User: What chemical problem does this site on an HTH domain protein pose for a nanobody?

Target: MSSDDQSDDDSDPLEDLYVDASNIDQQRIRDVLTDLIAIDRETGNPRFYQEFDELDTKRKFTAVLLYRRALAALDDLEDDGALGKGSGYFADLLDVDNSTIRHNVGDLDFVTNDDEQGGYHIPAHSIKRAVDYLQEDSS

Starting nanobody: QVQLVESGGGLVQAEGSLRLSCLVSGDDLSNYRAGWYRQAPGKQREFVARILRKGRAFYADSVRGRFTISKDNSKKTLYLQMGSLQPEDTAVYYCRLDGKSEYWGQGTQVTVSS

Predicted starting complex, target first:
């Protein structure tokens, strides 16, 4: 019998479980950011919608971290593609003190701080948790 | 110390072409978002083009289809190929790098005669 039939017909029902996880994550990021953050075509910098301005600091921080994941997927990160940033970057963007950024990270179990990665970021395996957090009702 | 040196500007007739270069020294070009801006007399500096790490590019509407941005990381050089030039393209052209710090070149004059 042809090798094509055996390759295609290995009859392993688990083959349908293979997915492109990065594509799924990119769709999640796009869906949650659509009303919050746009990427300025001229600079790569974030442009914030009114809905973003109404978020609390933790959710603003989370949205900016997901925006940086979007830049990574688009190959539009600075610093040779480094994903993370220190508290100063977020403090400047969100117009808060550095200590406010550091204080809020402790409650966000989907955020990692790693100096070799450039600072705070959302690891790939935590993208869904971060998206879910933004979709929860804030109290 | 990062330095940017533009070259390739000059006087050209309308519908002509020029190629600008921006040589980067003191760091690798790959560490930065890279682009071109221009400033005509009496006007604010405006965006012309920028190139992403893997070669995708964005252009101002006024130059789309006539200008092409490119880079060669091994030569540490950013390029702007300008075709179908019009008098409105007359300006000082600047290369810009944006990363851990922002750097600008000194500018190169492009003059398009009617």
């Amino acid at each position: 019998m042809s090798s094509d039939d055996q390759s295609d017909d290995d009859s392993d029902p688990l083959e349908d479980l293979y997915v492109d996880a990065s594509n799924i994550d990119q769709q999640r990021i796009r869906d949650v950011l659509t009303d919050l953050i746009a990427i300025d075509r001229e600079t790569g910098n974030p442009r914030f919608y009114q809905e973003f301005d109404e978020l609390d600091t933790k959710r603003k921080f989370t949205a900016v971290l997901l925006y940086r994941r979007a830049l990574a997927a688009l190959d539009d990160l600075e610093d040779d593609g480094a994903l993370g940033k220190g508290s100063g970057y977020f403090a400047d963007l969100l117009d808060v003190d550095n200590s406010t950024i550091r204080h809020n990270v402790g409650d966000l179990d989907f955020v990692t701080n790693d100096d070799e990665q450039g600072g705070y970021h959302i690891p790939a395996h935590s993208i869904k948790r971060a998206v879910d957090y933004l979709q929860e009702d804030s109290s | 110390q990062v330095q940017l040196v533009e070259s390739g500007g000059g006087l050209v007739q309308a519908e002509g072409s020029l190629r600008l270069s921006c040589l980067v020294s003191g760091d690798d070009l790959s560490n930065y978002r890279a682009g071109w801006y221009r400033q005509a007399p009496g006007k604010q500096r405006e965006f012309v083009a920028r190139i992403l790490r893997k070669g995708r590019a964005f252009y101002a509407d006024s130059v789309r289809g006539r200008f092409t941005i490119s880079k060669d990381n091994s030569k540490k050089t950013l390029y702007l190929q300008m075709g179908s030039l019009q008098p409105e393209d007359t300006a000082v052209y600047y290369c810009r790098l944006d990363g851990k710090s922002e750097y600008w070149g000194q500018g190169t004059q492009v003059t398009v005669s009617s």

Model: The site is mostly loop and strongly acidic, including the target's Glu42, Asp75, Asp76, Glu78, Asp79 and Asp80, with its Arg41 among them. A binder must replace the water that these charged groups give up on contact. Numbering is sequential along each chain, with no antibody scheme. All structures and binding effects here are a model's computed estimates, not measurements.

User: Is Arg53Leu in the binder's CDR2 worth making?

Model: Probably, yes. A gain in binding is predicted, making this the running best. Leucine gives up arginine's salt bridge to target Asp75 but keeps the backbone hydrogen bond and packs against both Asp75 and Asp80. In this pose, packing seems to compensate for the lost charge.

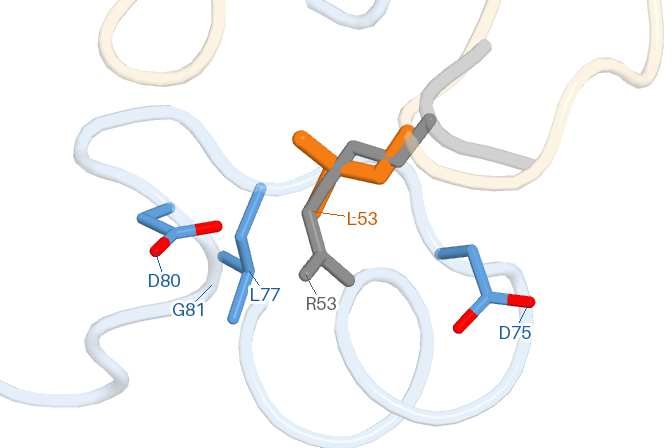
Arg53Leu beside target Asp75 and Asp80, with the old side chain gray, the new one orange and target residues blue. Here and below, any dashes link polar atoms that lie close in one sampled model; the description keeps to bonds found in a majority of the models.

User: Does Arg33His in CDR1 improve on the running best?

Model: No, it is a large predicted step backward, with no reliable binding pose. Arginine forms a salt bridge with target Asp76 and hydrogen bonds to the Thr43, Gly44 and Asp76 backbones. Histidine, shorter and mostly neutral, probably cannot sustain that network.

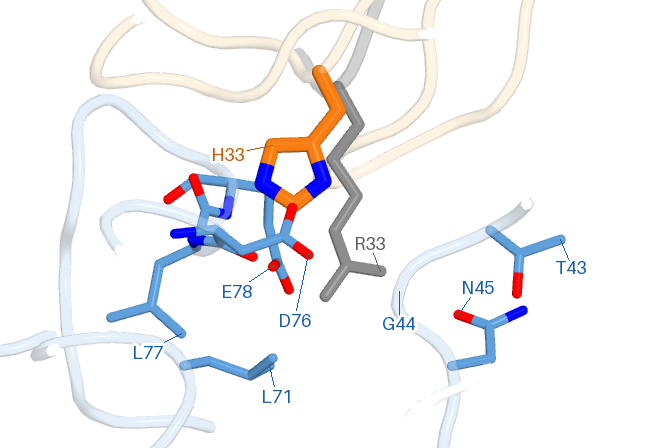
Arg33His overlaid on the earlier pose, near target Thr43, Gly44 and Asp76.

User: Is Leu52Gly+Lys54Arg+Phe58His likely to hurt the interaction?

Model: No, it is predicted to help greatly, and becomes the running best. Gly52 sheds leucine's packing on target Asp75 and Asp76. Arg54 keeps lysine's salt bridge to Asp75 and adds a hydrogen bond to the target's Ala72 backbone. His58 leaves target Arg41 to pack on Leu74 and Asp76, hydrogen bonding to the Leu74 backbone.

The binder shifts, losing CDR1 hydrogen bonds to target Thr43, Asp79 and Asp80. Glycine may let CDR2 settle closer, but no single change can be credited.

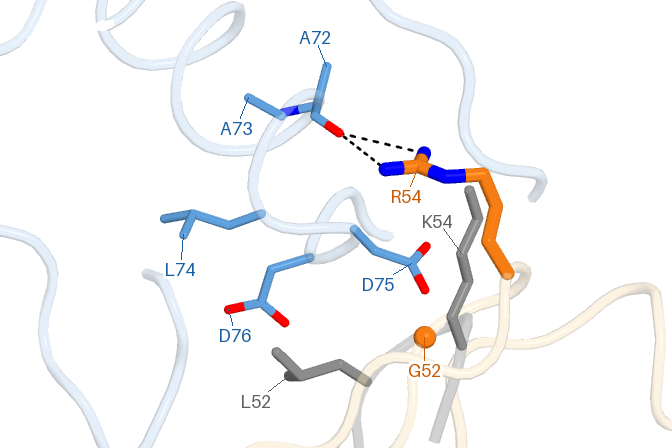
Lys54Arg and Leu52Gly near target Ala72, Asp75 and Asp76.

User: Is Arg33Asp+Arg50Tyr tolerated without loss of affinity?

Model: No, predicted affinity falls sharply, and the model cannot place the binder with confidence. Both arginines pair with target Asp76, and binder Arg50 also hydrogen bonds to the target's Arg41 and Glu42 backbones. Removing both positive charges and adding a negative one probably repels this acidic patch.

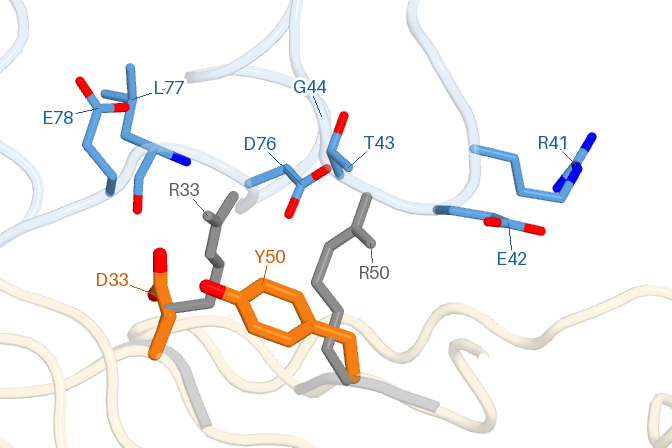
Arg33Asp+Arg50Tyr overlaid on the earlier pose, near target Arg41, Glu42 and Asp76.

User: Would Leu53His+Arg54Phe be worthwhile?

Model: Probably not; binding is predicted to fall steeply, with no dependable pose. Leu53 packs on target Asp80, while Arg54 engages target Asp75 and Ala72. Phenylalanine offers neither charge nor side-chain hydrogen bonds, a plausible cause, though histidine may contribute.

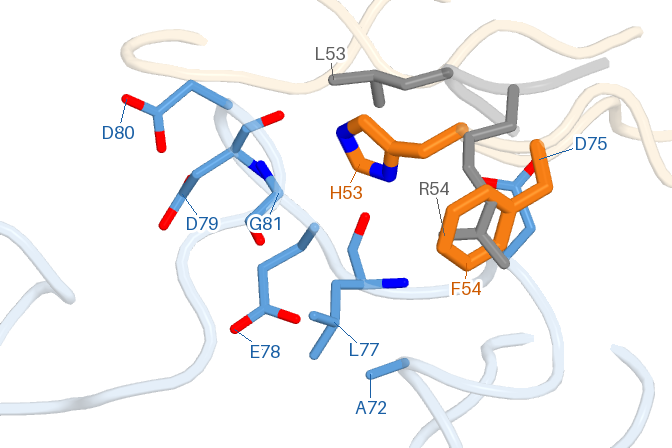
Leu53His+Arg54Phe overlaid on the earlier pose, near target Ala72, Asp75 and Asp80.

User: Is Arg56Asn in CDR2 an improvement?

Model: No, it is a predicted step backward. Asparagine keeps the backbone hydrogen bond and packing with target Asp75 but loses arginine's packing on Leu74. Length or positive charge probably matters here, even without a salt bridge.

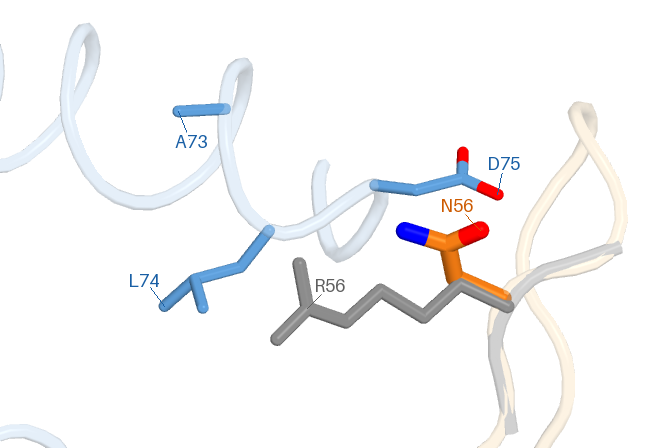
Arg56Asn beside target Leu74 and Asp75.

User: Would Gly52Gln+Leu53His+Gly55Leu weaken the interaction?

Model: Yes, it is expected to weaken it badly, and no convincing pose emerges. Gly52 grazes target Asp75, while Leu53 and Gly55 hydrogen bond to it through their backbones. Replacing both glycines may crowd or reshape this loop, though the three effects cannot be separated.

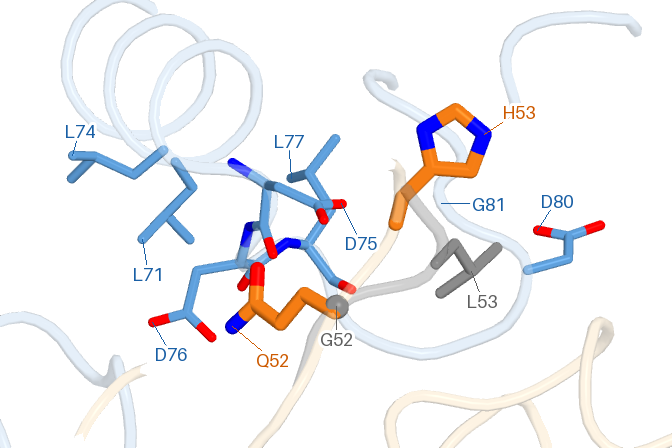
Leu53His and Gly52Gln overlaid on the earlier pose, near target Asp75 and Asp80.

User: Can the binder take Gly52Glu+Leu53Ile and keep its affinity?

Model: No, a large loss is predicted, and the pose becomes uncertain. Glutamate would add bulk and negative charge where glycine sits beside target Asp75. Isoleucine's branching might also disturb the packing that leucine makes on target Asp80.

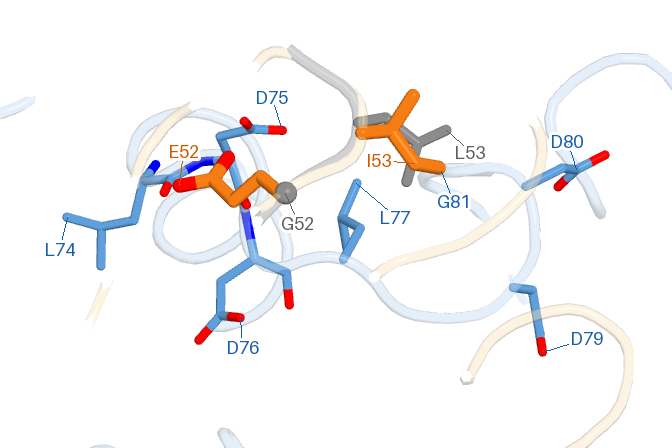
Gly52Glu+Leu53Ile overlaid on the earlier pose, near target Asp75 and Asp80.

User: Is Leu53Arg+Gly99Ala worth trying?

Model: Probably, yes. Binding is predicted to rise, and this becomes the running best. The restored Arg53 trades packing on target Asp80 for hydrogen bonds to the Leu77 and Asp79 backbones, which it lacked at the start. Ala99 in CDR3, like glycine, only brushes target Asp79. Binder Arg54 and Asp98 gain hydrogen bonds to the target's Ala73 and Asp79 backbones, respectively. The shifted pose may suit arginine better, though alanine could share the credit.

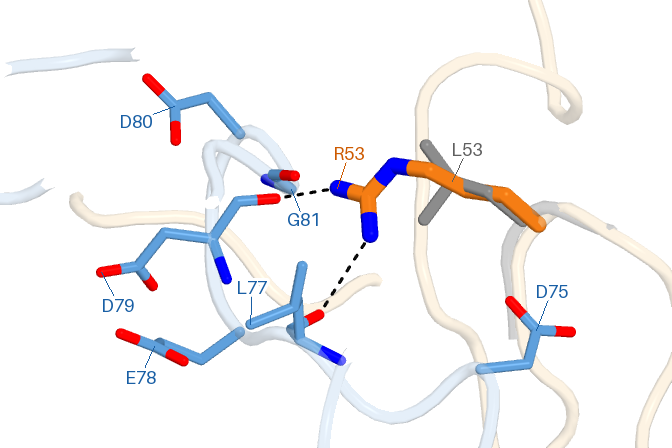
Leu53Arg beside target Asp75, Leu77 and Asp79.

User: Does Arg33Phe+Arg56Lys beat the running best?

Model: No, it is predicted to be far weaker. Lys56 preserves arginine's contacts with target Leu74 and Asp75. Phe33 still packs on target Asp76, Leu77 and Glu78 but loses the salt bridge and hydrogen bond to Asp76, suggesting that packing alone is insufficient there.

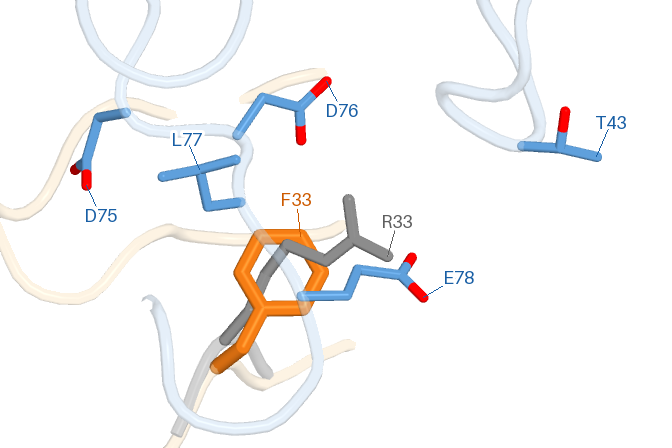
Arg33Phe beside target Asp76, Leu77 and Glu78.

User: Is Arg54Pro likely to harm binding?

Model: Yes, severe harm is predicted, with no trustworthy pose. Arginine hydrogen bonds to the target's Ala72 and Ala73 backbones and holds Asp75 through both side chain and backbone. Proline lacks the charge and the backbone NH, and may distort the loop.

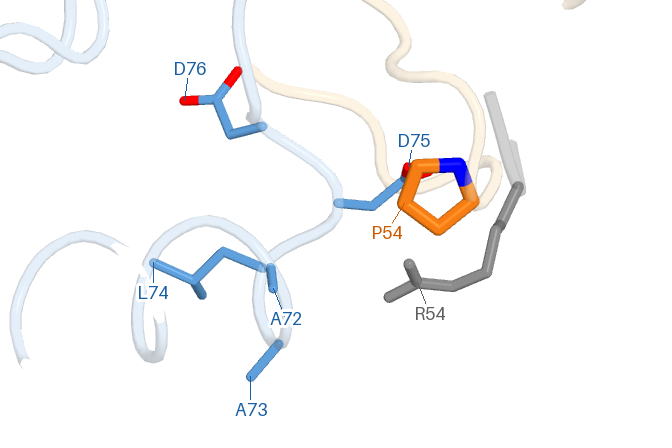
Arg54Pro overlaid on the earlier pose, near target Ala72, Ala73 and Asp75.

User: Does affinity survive Arg33Ala?

Model: No, modelled affinity drops heavily, and the binder finds no clear placement. Alanine cannot supply arginine's salt bridge to target Asp76 or match its packing on Leu77 and Glu78. Since alanine adds no bulk, the missing interactions are the likely cause.

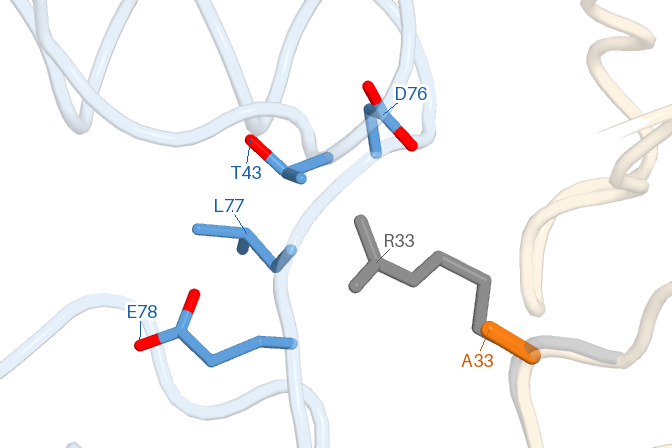
Arg33Ala overlaid on the earlier pose, near target Asp76, Leu77 and Glu78.

User: Would Arg33Val+His58Tyr+Asp98Gly pay off?

Model: Probably not; a large fall in binding is predicted. Val33 loses target Asp76 and Leu77, packing only on Glu78. Tyr58 keeps the hydrogen bond to target Leu74 but not histidine's packing, and Gly98 loses the hydrogen bond to target Asp79. Losing Arg33 could suffice, but all three give something up.

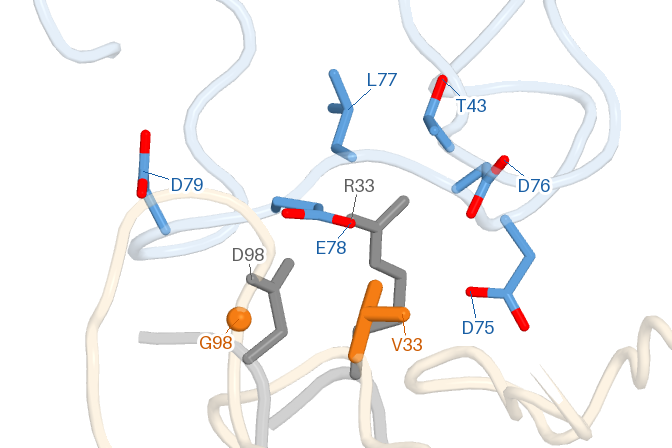
Arg33Val and Asp98Gly near target Asp76, Glu78 and Asp79.

User: Is Gly52Arg better than the running best?

Model: No, it is predicted to be much worse, without a credible pose. Glycine only skims target Asp75, and arginine's charge would complement that residue, so the likelier problem is space or loop shape.

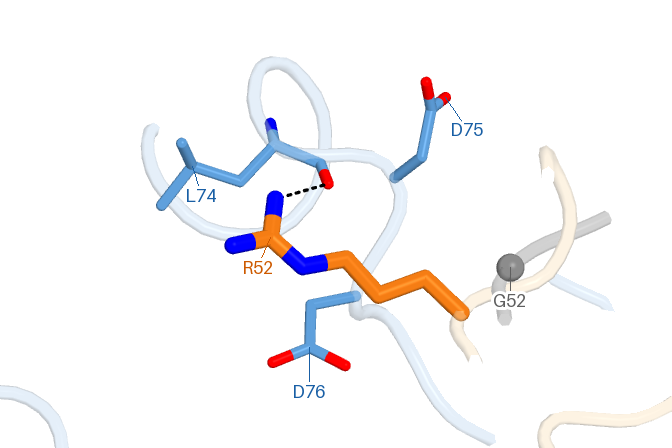
Gly52Arg near target Leu74, Asp75 and Asp76.

User: Could Gly52Asn+Lys100His hurt the interaction?

Model: Yes, the model expects a heavy loss and gives no firm pose. Asparagine may crowd the loop beside target Asp75, while histidine replaces a positive CDR3 lysine that packs on target Asp79. Either could be responsible.

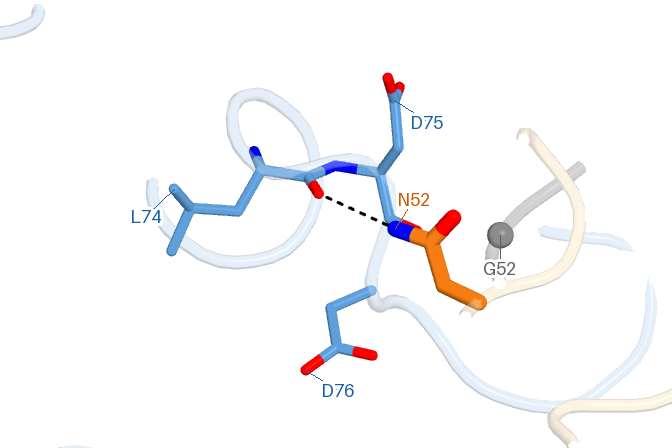
Gly52Asn near target Leu74, Asp75 and Asp76.

User: Is Arg50Ile+Asp98Ala tolerated?

Model: No, much affinity is predicted to go, leaving the pose unresolved. Isoleucine cannot reproduce Arg50's salt bridge to target Asp76 or its hydrogen bonds to the Arg41 and Glu42 backbones. Alanine also removes the Asp98 carboxylate, which hydrogen bonds to the target's Asp79 backbone.

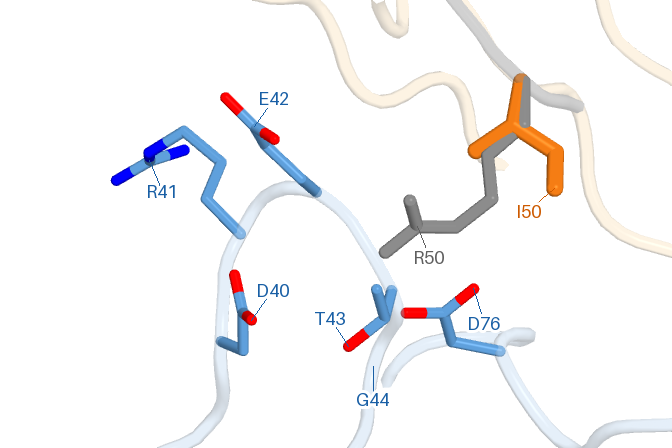
Arg50Ile overlaid on the earlier pose, near target Arg41, Glu42 and Asp76.

User: Is Asp98Tyr+Ala99Gly worth making?

Model: Probably not; binding is predicted to fall. Tyr98 escapes aspartate's like-charge contact with target Asp79 but loses the hydrogen bond to it and the packing on Glu78, merely grazing Glu42. Gly99, like alanine, hardly meets the target. Aspartate's contacts may outweigh its repulsion, or alanine may steady CDR3.

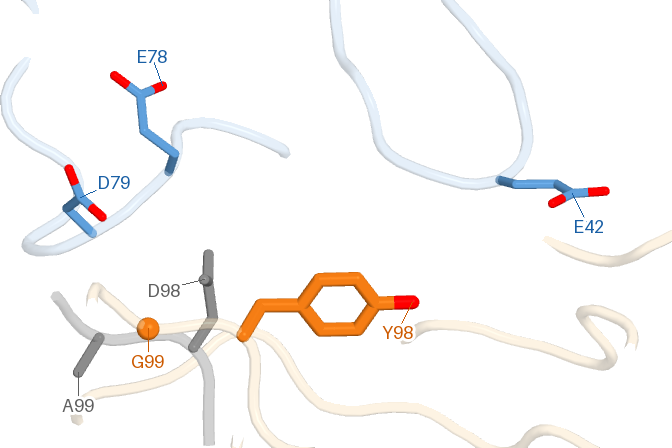
Asp98Tyr+Ala99Gly near target Glu42, Glu78 and Asp79.

User: Does Arg50Trp improve on the running best?

Model: No, it is a large predicted setback, with no reliable pose. Arginine links target Asp76 to the Arg41 and Glu42 backbones. A rigid, neutral ring with a single hydrogen bond donor probably cannot span them.

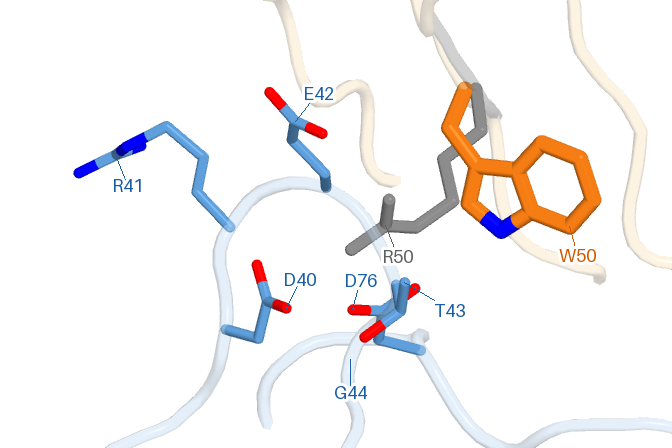
Arg50Trp overlaid on the earlier pose, near target Arg41, Glu42 and Asp76.

User: Which design comes out best, and what does this target want?

Model: The best carries Leu52Gly+Lys54Arg+Phe58His+Gly99Ala, with position 53 back to arginine. Its interface is confidently modelled, and its predicted binding is far better than the starting design's.

Final nanobody: QVQLVESGGGLVQAEGSLRLSCLVSGDDLSNYRAGWYRQAPGKQREFVARIGRRGRAHYADSVRGRFTISKDNSKKTLYLQMGSLQPEDTAVYYCRLDAKSEYWGQGTQVTVSS

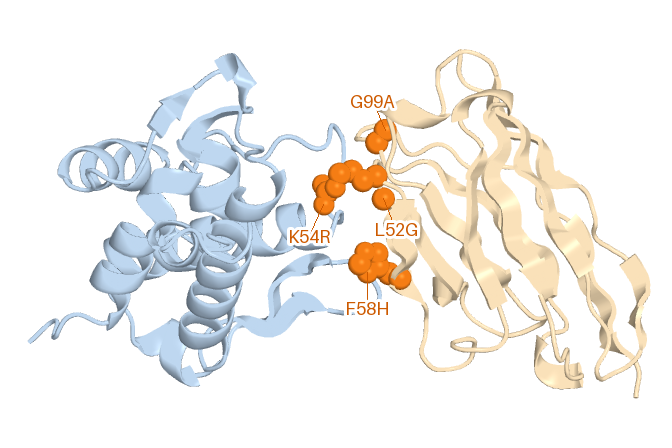
The final complex, with the target pale blue, the binder pale orange and side chains that differ from the start as orange spheres.

The predictions favor arginines that combine a salt bridge with hydrogen bonds to the target's backbone: binder Arg33 and Arg50 on target Asp76, and binder Arg54 on target Asp75. They also favor a compact CDR2, with Gly52 and Gly55, whose backbone hydrogen bonds to target Asp75.

Around that core, they favor a long side chain at binder position 56 against target Leu74, while position 53 takes leucine or arginine depending on context. His58, Asp98 and Ala99 are worth keeping, although their effects are never isolated.

The predictions argue against neutral or acidic replacements at binder positions 33 and 50, proline at 54, and added bulk at 52 in the shifted pose, even when positively charged.